The target is an XRE family transcriptional regulator from Pseudomonadota: MLKTGSNAPIEDDKSLERALGHQVRTLRRERDLSLADLAAAAGISHGMVSKIENGQISPSLATINALARALNVPITTLFAAFEESRDCSYVRKGTGVVIERRGTKVGHIYELLGAGIRGETVLEPYLITLEEDAEAYTGFRHAGVEFIFMLSGEVRYHHAGQDYHLKPGDALLFDAEALHGPRELIERPMTYLSIIAYPRT

The starting binder is a nanobody: DVQLQESGGGLVQAGGSLRLSCAASGSIDSFLILGWWRQAPGKEREFVARIINETLIKLADSVKGRFTISIDSAENTLALQMNRLKPEDTAVYYCFASFFGSYWGQGTQVTVSS

The target site combines strand residues, including Ile109, Glu111, Leu127, Thr129 and Leu151, with loops carrying Lys93, Glu131, Glu132 and Pro189. Numbering is sequential along each chain, with no antibody scheme. All structures and binding effects here are computed, not measured. Each mutant is compared with the parent, the best design up to that point.

Does swapping the binder's serine 98 to leucine, in CDR3, cost affinity? Prediction: yes, a great deal. Ser98 only grazes the target's Ser152, and the mutant has no reliable pose. Leucine may be too bulky here.

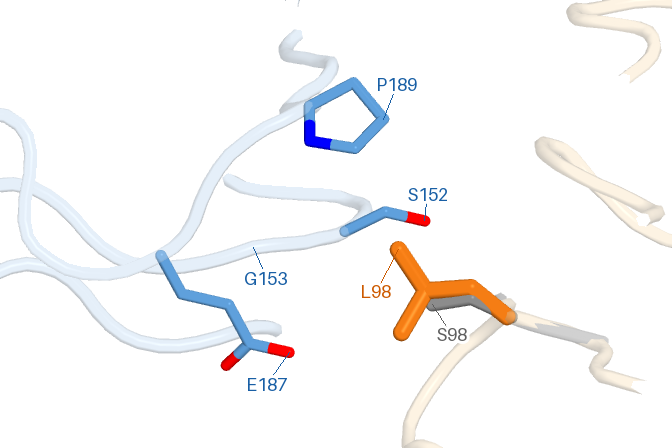
Serine 98 to leucine, overlaid on the parent's pose near Ser152 and Pro189, with the old side chain gray, the new one orange and target residues blue. Each close-up shows one of several predicted models, with close polar atoms joined by dashes; a bond that most other predictions lack is treated as absent in the text.

Do serine 30 to glutamate in CDR1, with serine 98 to proline and phenylalanine 99 to asparagine in CDR3, make a better binder? Prediction: no, a far poorer one. In the parent, the serines brush the target's Lys93 and Ser152, and Phe99 rests on its Leu151. The mutant cannot be placed confidently. Proline may distort the loop, and asparagine gives up a hydrophobic surface, but neither is tested alone.

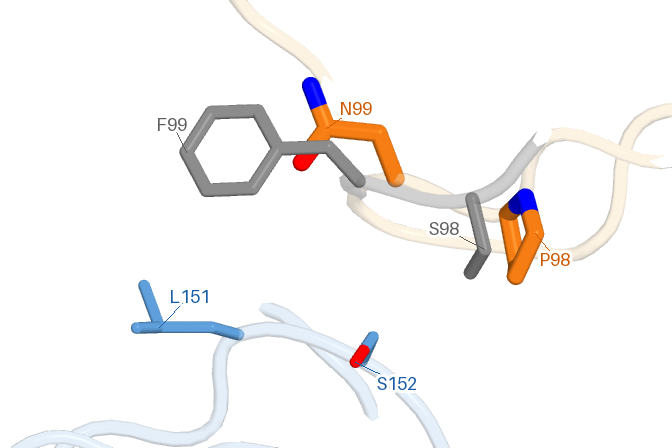
Serine 98 to proline and phenylalanine 99 to asparagine, near the target's Leu151 and Ser152.

Suppose CDR2 takes asparagine 53 to histidine and glutamate 54 to tyrosine. Does binding drop? Prediction: yes, sharply. Asn53 hydrogen-bonds to the target's Glu111 and lies against Leu127, while Glu54 forms a salt bridge with Lys93. No dependable pose emerges, perhaps because the rings crowd this turn.

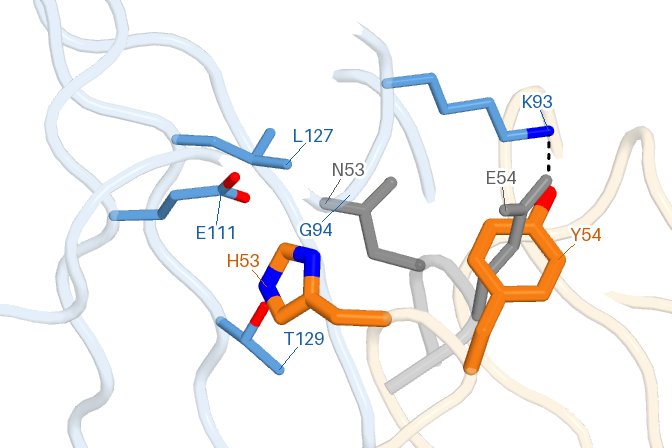
Asparagine 53 to histidine and glutamate 54 to tyrosine, near the target's Lys93, Glu111 and Leu127.

With glutamate 54 to glycine and phenylalanine 99 to leucine, does the mutant match, exceed or fall short of the parent's binding? Prediction: it exceeds it, and becomes the parent. Gly54 gives up the salt bridge to the target's Lys93, and Leu99 meets Leu151 more lightly than the ring does. These contacts do not explain the gain, though glycine might relax the CDR2 turn.

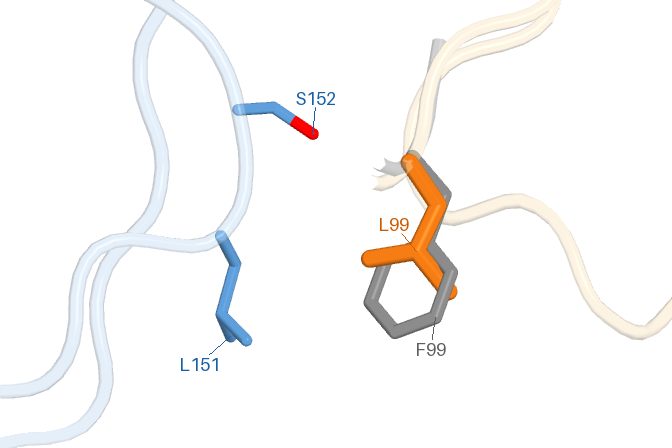
Phenylalanine 99 to leucine, beside the target's Leu151 and Ser152.

How do isoleucine 33 to leucine, asparagine 53 to leucine and leucine 56 to glutamine change binding? Prediction: they erode it severely. The parent sets Ile33 against the target's Pro189, Asn53 against Glu111 and Leu56 against Ile109, whereas the mutant's pose is uncertain. Leucine cannot make the Asn53 hydrogen bond and glutamine is more polar than Leu56, but any of the swaps could be responsible.

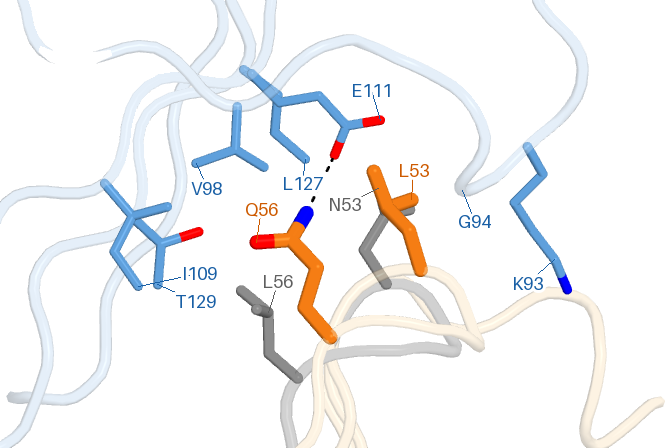
Asparagine 53 to leucine and leucine 56 to glutamine, near the target's Ile109, Glu111 and Leu127.

Does leucine 56 to asparagine, alone in CDR2, lose affinity? Prediction: yes. Leu56 covers the target's Ile109, while Asn56 finds no lasting partner. Elsewhere, the binder gains a salt bridge to Asp133 but loses contacts with Leu127, Glu132 and Leu151. A short amide seems a poor match for this hydrophobic spot.

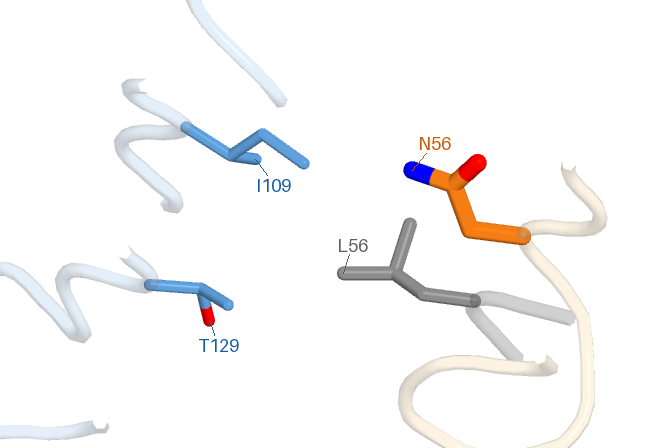
Leucine 56 to asparagine, near the target's Ile109 and Thr129.

Is the mutant with threonine 55 to arginine, in CDR2, a better binder? Prediction: yes, and it becomes the parent. Thr55 simply leans on the target's Gly94. Arg55 hydrogen-bonds to the backbone of Gly94 and Gly96, lies along Thr95 and Val98, and forms a salt bridge with Glu111. Its length and positive charge probably let it engage loop and strand together.

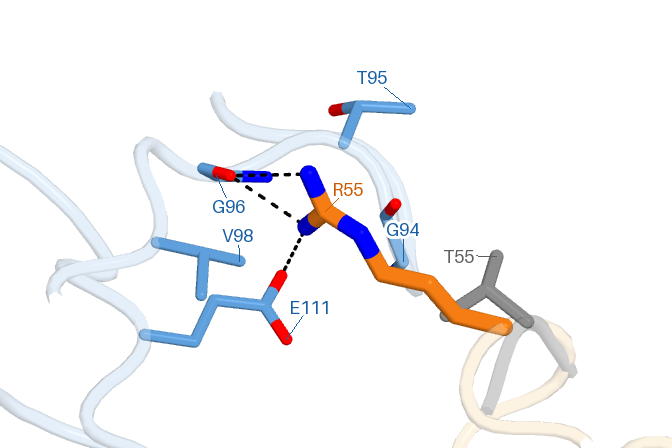
Threonine 55 to arginine, with the target's Gly94, Gly96, Val98 and Glu111.

Suppose leucine 56 to asparagine is made with Arg55 in place. Does binding drop? Prediction: yes. Asn56 now hydrogen-bonds to the target's Glu131, but that apparently does not repay the lost packing against Ile109 and Thr129.

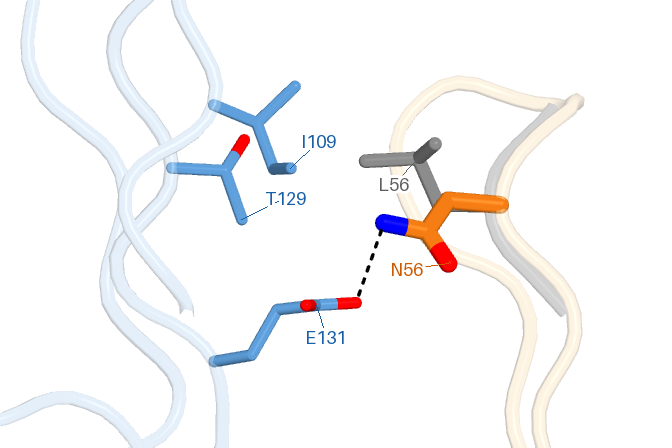
Leucine 56 to asparagine, with the target's Ile109, Thr129 and Glu131.

Where does isoleucine 33 to asparagine, in CDR1, leave binding relative to the parent? Prediction: far short of it. Hydrophobic contact with the target's Pro189 gives way to a hydrogen bond with Ser152. Despite new contacts elsewhere, the binder's Leu56 leaves Ile109 and Thr129, and its Lys58 loses the salt bridge to Glu132. Ile33 may help seat the whole interface.

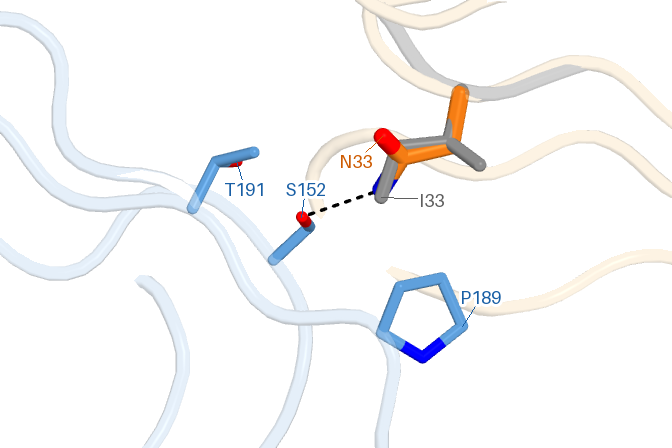
Isoleucine 33 to asparagine near the target's Ser152 and Pro189, with the parent overlaid on the mutant's pose.

What do leucine 56 to asparagine and serine 98 to alanine do together? Prediction: they erode binding severely. Asn56 hardly reaches the target's Ile109, and Ala98, like serine, only skims Ser152. The loss exceeds that with Asn56 alone, suggesting that the serine hydroxyl matters.

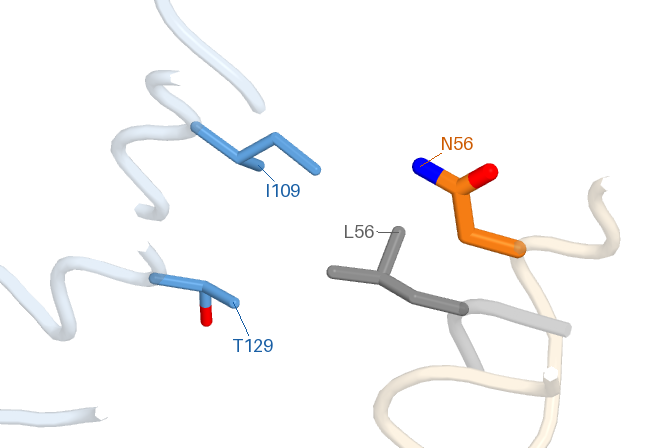
Leucine 56 to asparagine, beside the target's Ile109 and Thr129.

Does serine 102 to asparagine, in CDR3, lose affinity? Prediction: yes, heavily. Ser102 just brushes the target's Glu187, while Asn102 hydrogen-bonds to it and to the Pro189 backbone. However, the binder's Leu32 leaves Leu151, Ile52 leaves Pro189, and Arg50 loses its salt bridge to Glu132. The new bonds may pull the binder out of register.

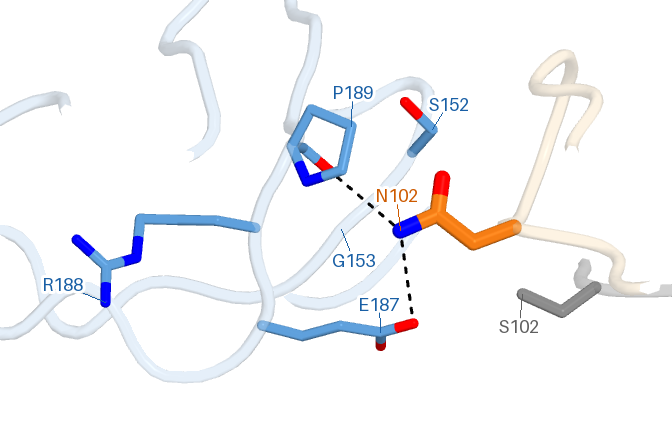
Serine 102 to asparagine, with the target's Glu187 and Pro189.

Do isoleucine 52 to threonine, leucine 56 to isoleucine and lysine 58 to glycine, all in CDR2, make a better binder? Prediction: no, a much poorer one. Thr52 keeps the target's Thr129 but loses Pro189, Ile56 keeps Ile109 but loses Thr129, and Gly58 cannot form a salt bridge with Glu132. Contacts gained elsewhere seem not to offset this thinning of CDR2.

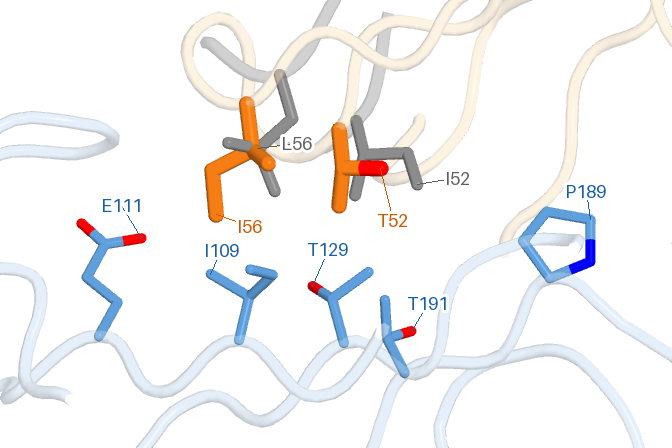
Isoleucine 52 to threonine and leucine 56 to isoleucine, near the target's Ile109, Thr129 and Pro189.

Suppose CDR1 takes leucine 32 to isoleucine, and CDR3 takes phenylalanine 100 to leucine and glycine 101 to glutamate. Does binding drop? Prediction: no, it rises, and this mutant becomes the parent. Ile32 keeps the target's Leu127 and trades Leu151 for Thr191. Leu100 preserves the packing against Phe149, Leu151 and Pro168 and the backbone hydrogen bond to Leu151. Glu101, like glycine, has no steady partner. The binder's Lys58 still touches Glu132, without the salt bridge. The contacts single out no cause.

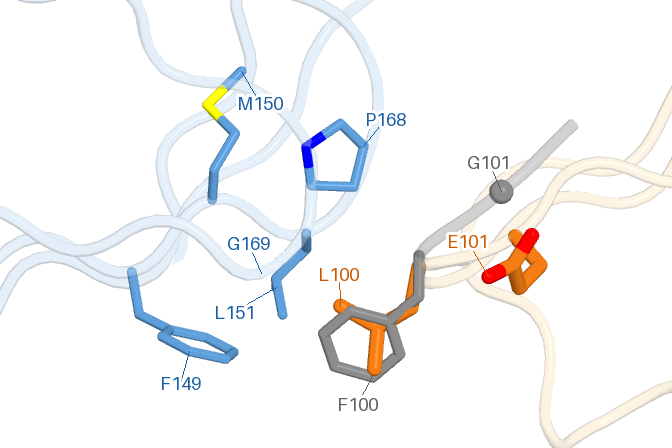
Phenylalanine 100 to leucine and glycine 101 to glutamate, near the target's Phe149, Leu151 and Pro168.

With isoleucine 32 to leucine and leucine 100 to phenylalanine, how does binding compare with the parent's? Prediction: it falls short. Leu32 returns from the target's Thr191 to Leu151, Phe100 adds contact with Gly169, and the Lys58 salt bridge reappears. Since Glu101 remains, the parent's advantage appears to depend on Ile32, Leu100 or both, perhaps through a better fit of shape.

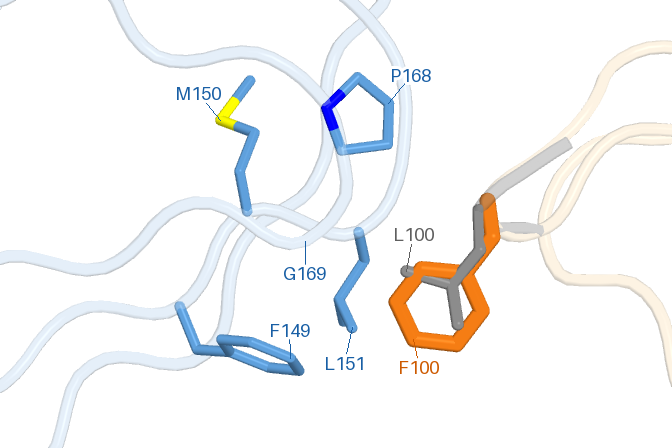
Leucine 100 to phenylalanine, with the target's Phe149, Leu151, Pro168 and Gly169.

How do aspartate 29 to arginine, leucine 56 to isoleucine and leucine 99 to valine change binding? Prediction: they erode it. Arg29 keeps the backbone hydrogen bond to the target's Lys93, and Ile56 keeps Ile109 and Thr129. The shorter Val99 only grazes Leu151, which Leu99 rests against in this parent, and the binder's Ile32 shifts from Leu127 to Leu151. Looser packing or a positive charge near Lys93 could be the cause.

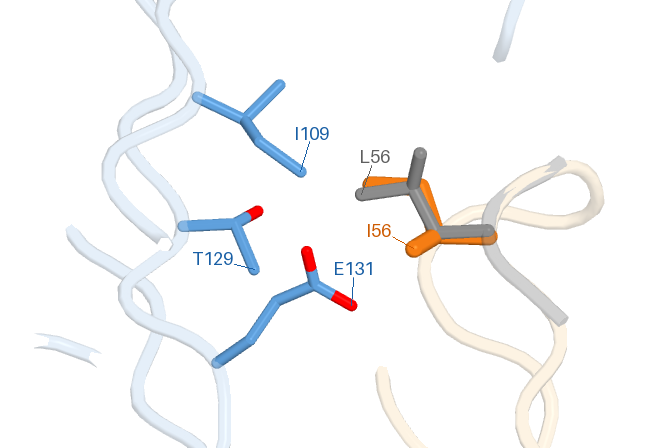
Leucine 56 to isoleucine, near the target's Ile109 and Thr129.

The best design overall carries Ile32, Gly54, Arg55, Leu99, Leu100 and Glu101. It has a confidently modelled interface and is predicted to bind far better than the starting nanobody: DVQLQESGGGLVQAGGSLRLSCAASGSIDSFIILGWWRQAPGKEREFVARIINGRLIKLADSVKGRFTISIDSAENTLALQMNRLKPEDTAVYYCFASLLESYWGQGTQVTVSS

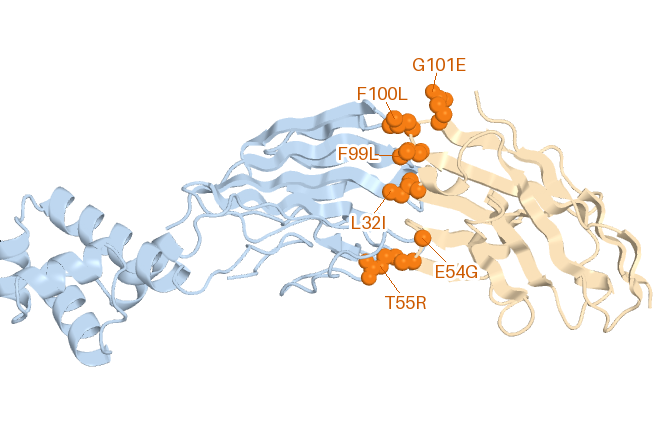
The final complex, with the target pale blue, the binder pale orange and side chains that differ from the start as orange spheres.

For this target, the predictions favor aliphatic side chains on the binder: Ile32 against the target's Leu127 and Thr191, Ile33 and Ile52 against Pro189, Leu56 against Ile109 and Thr129, and Leu99 and Leu100 around Leu151. Among polar contacts, the clearest support is for the binder's Arg55, which links the target's Gly94 loop to Glu111. The favored design also keeps Asn53 on Glu111, Arg50 on Glu131 and Glu132, a small Ser98 hydrogen-bonded to Ser152, and backbone hydrogen bonds to Lys93 and Leu151.

The predictions argue against bulk at binder position 98 and asparagine at 33, 56 or 102. Here, a new hydrogen bond that comes at the cost of hydrophobic packing is expected to weaken binding.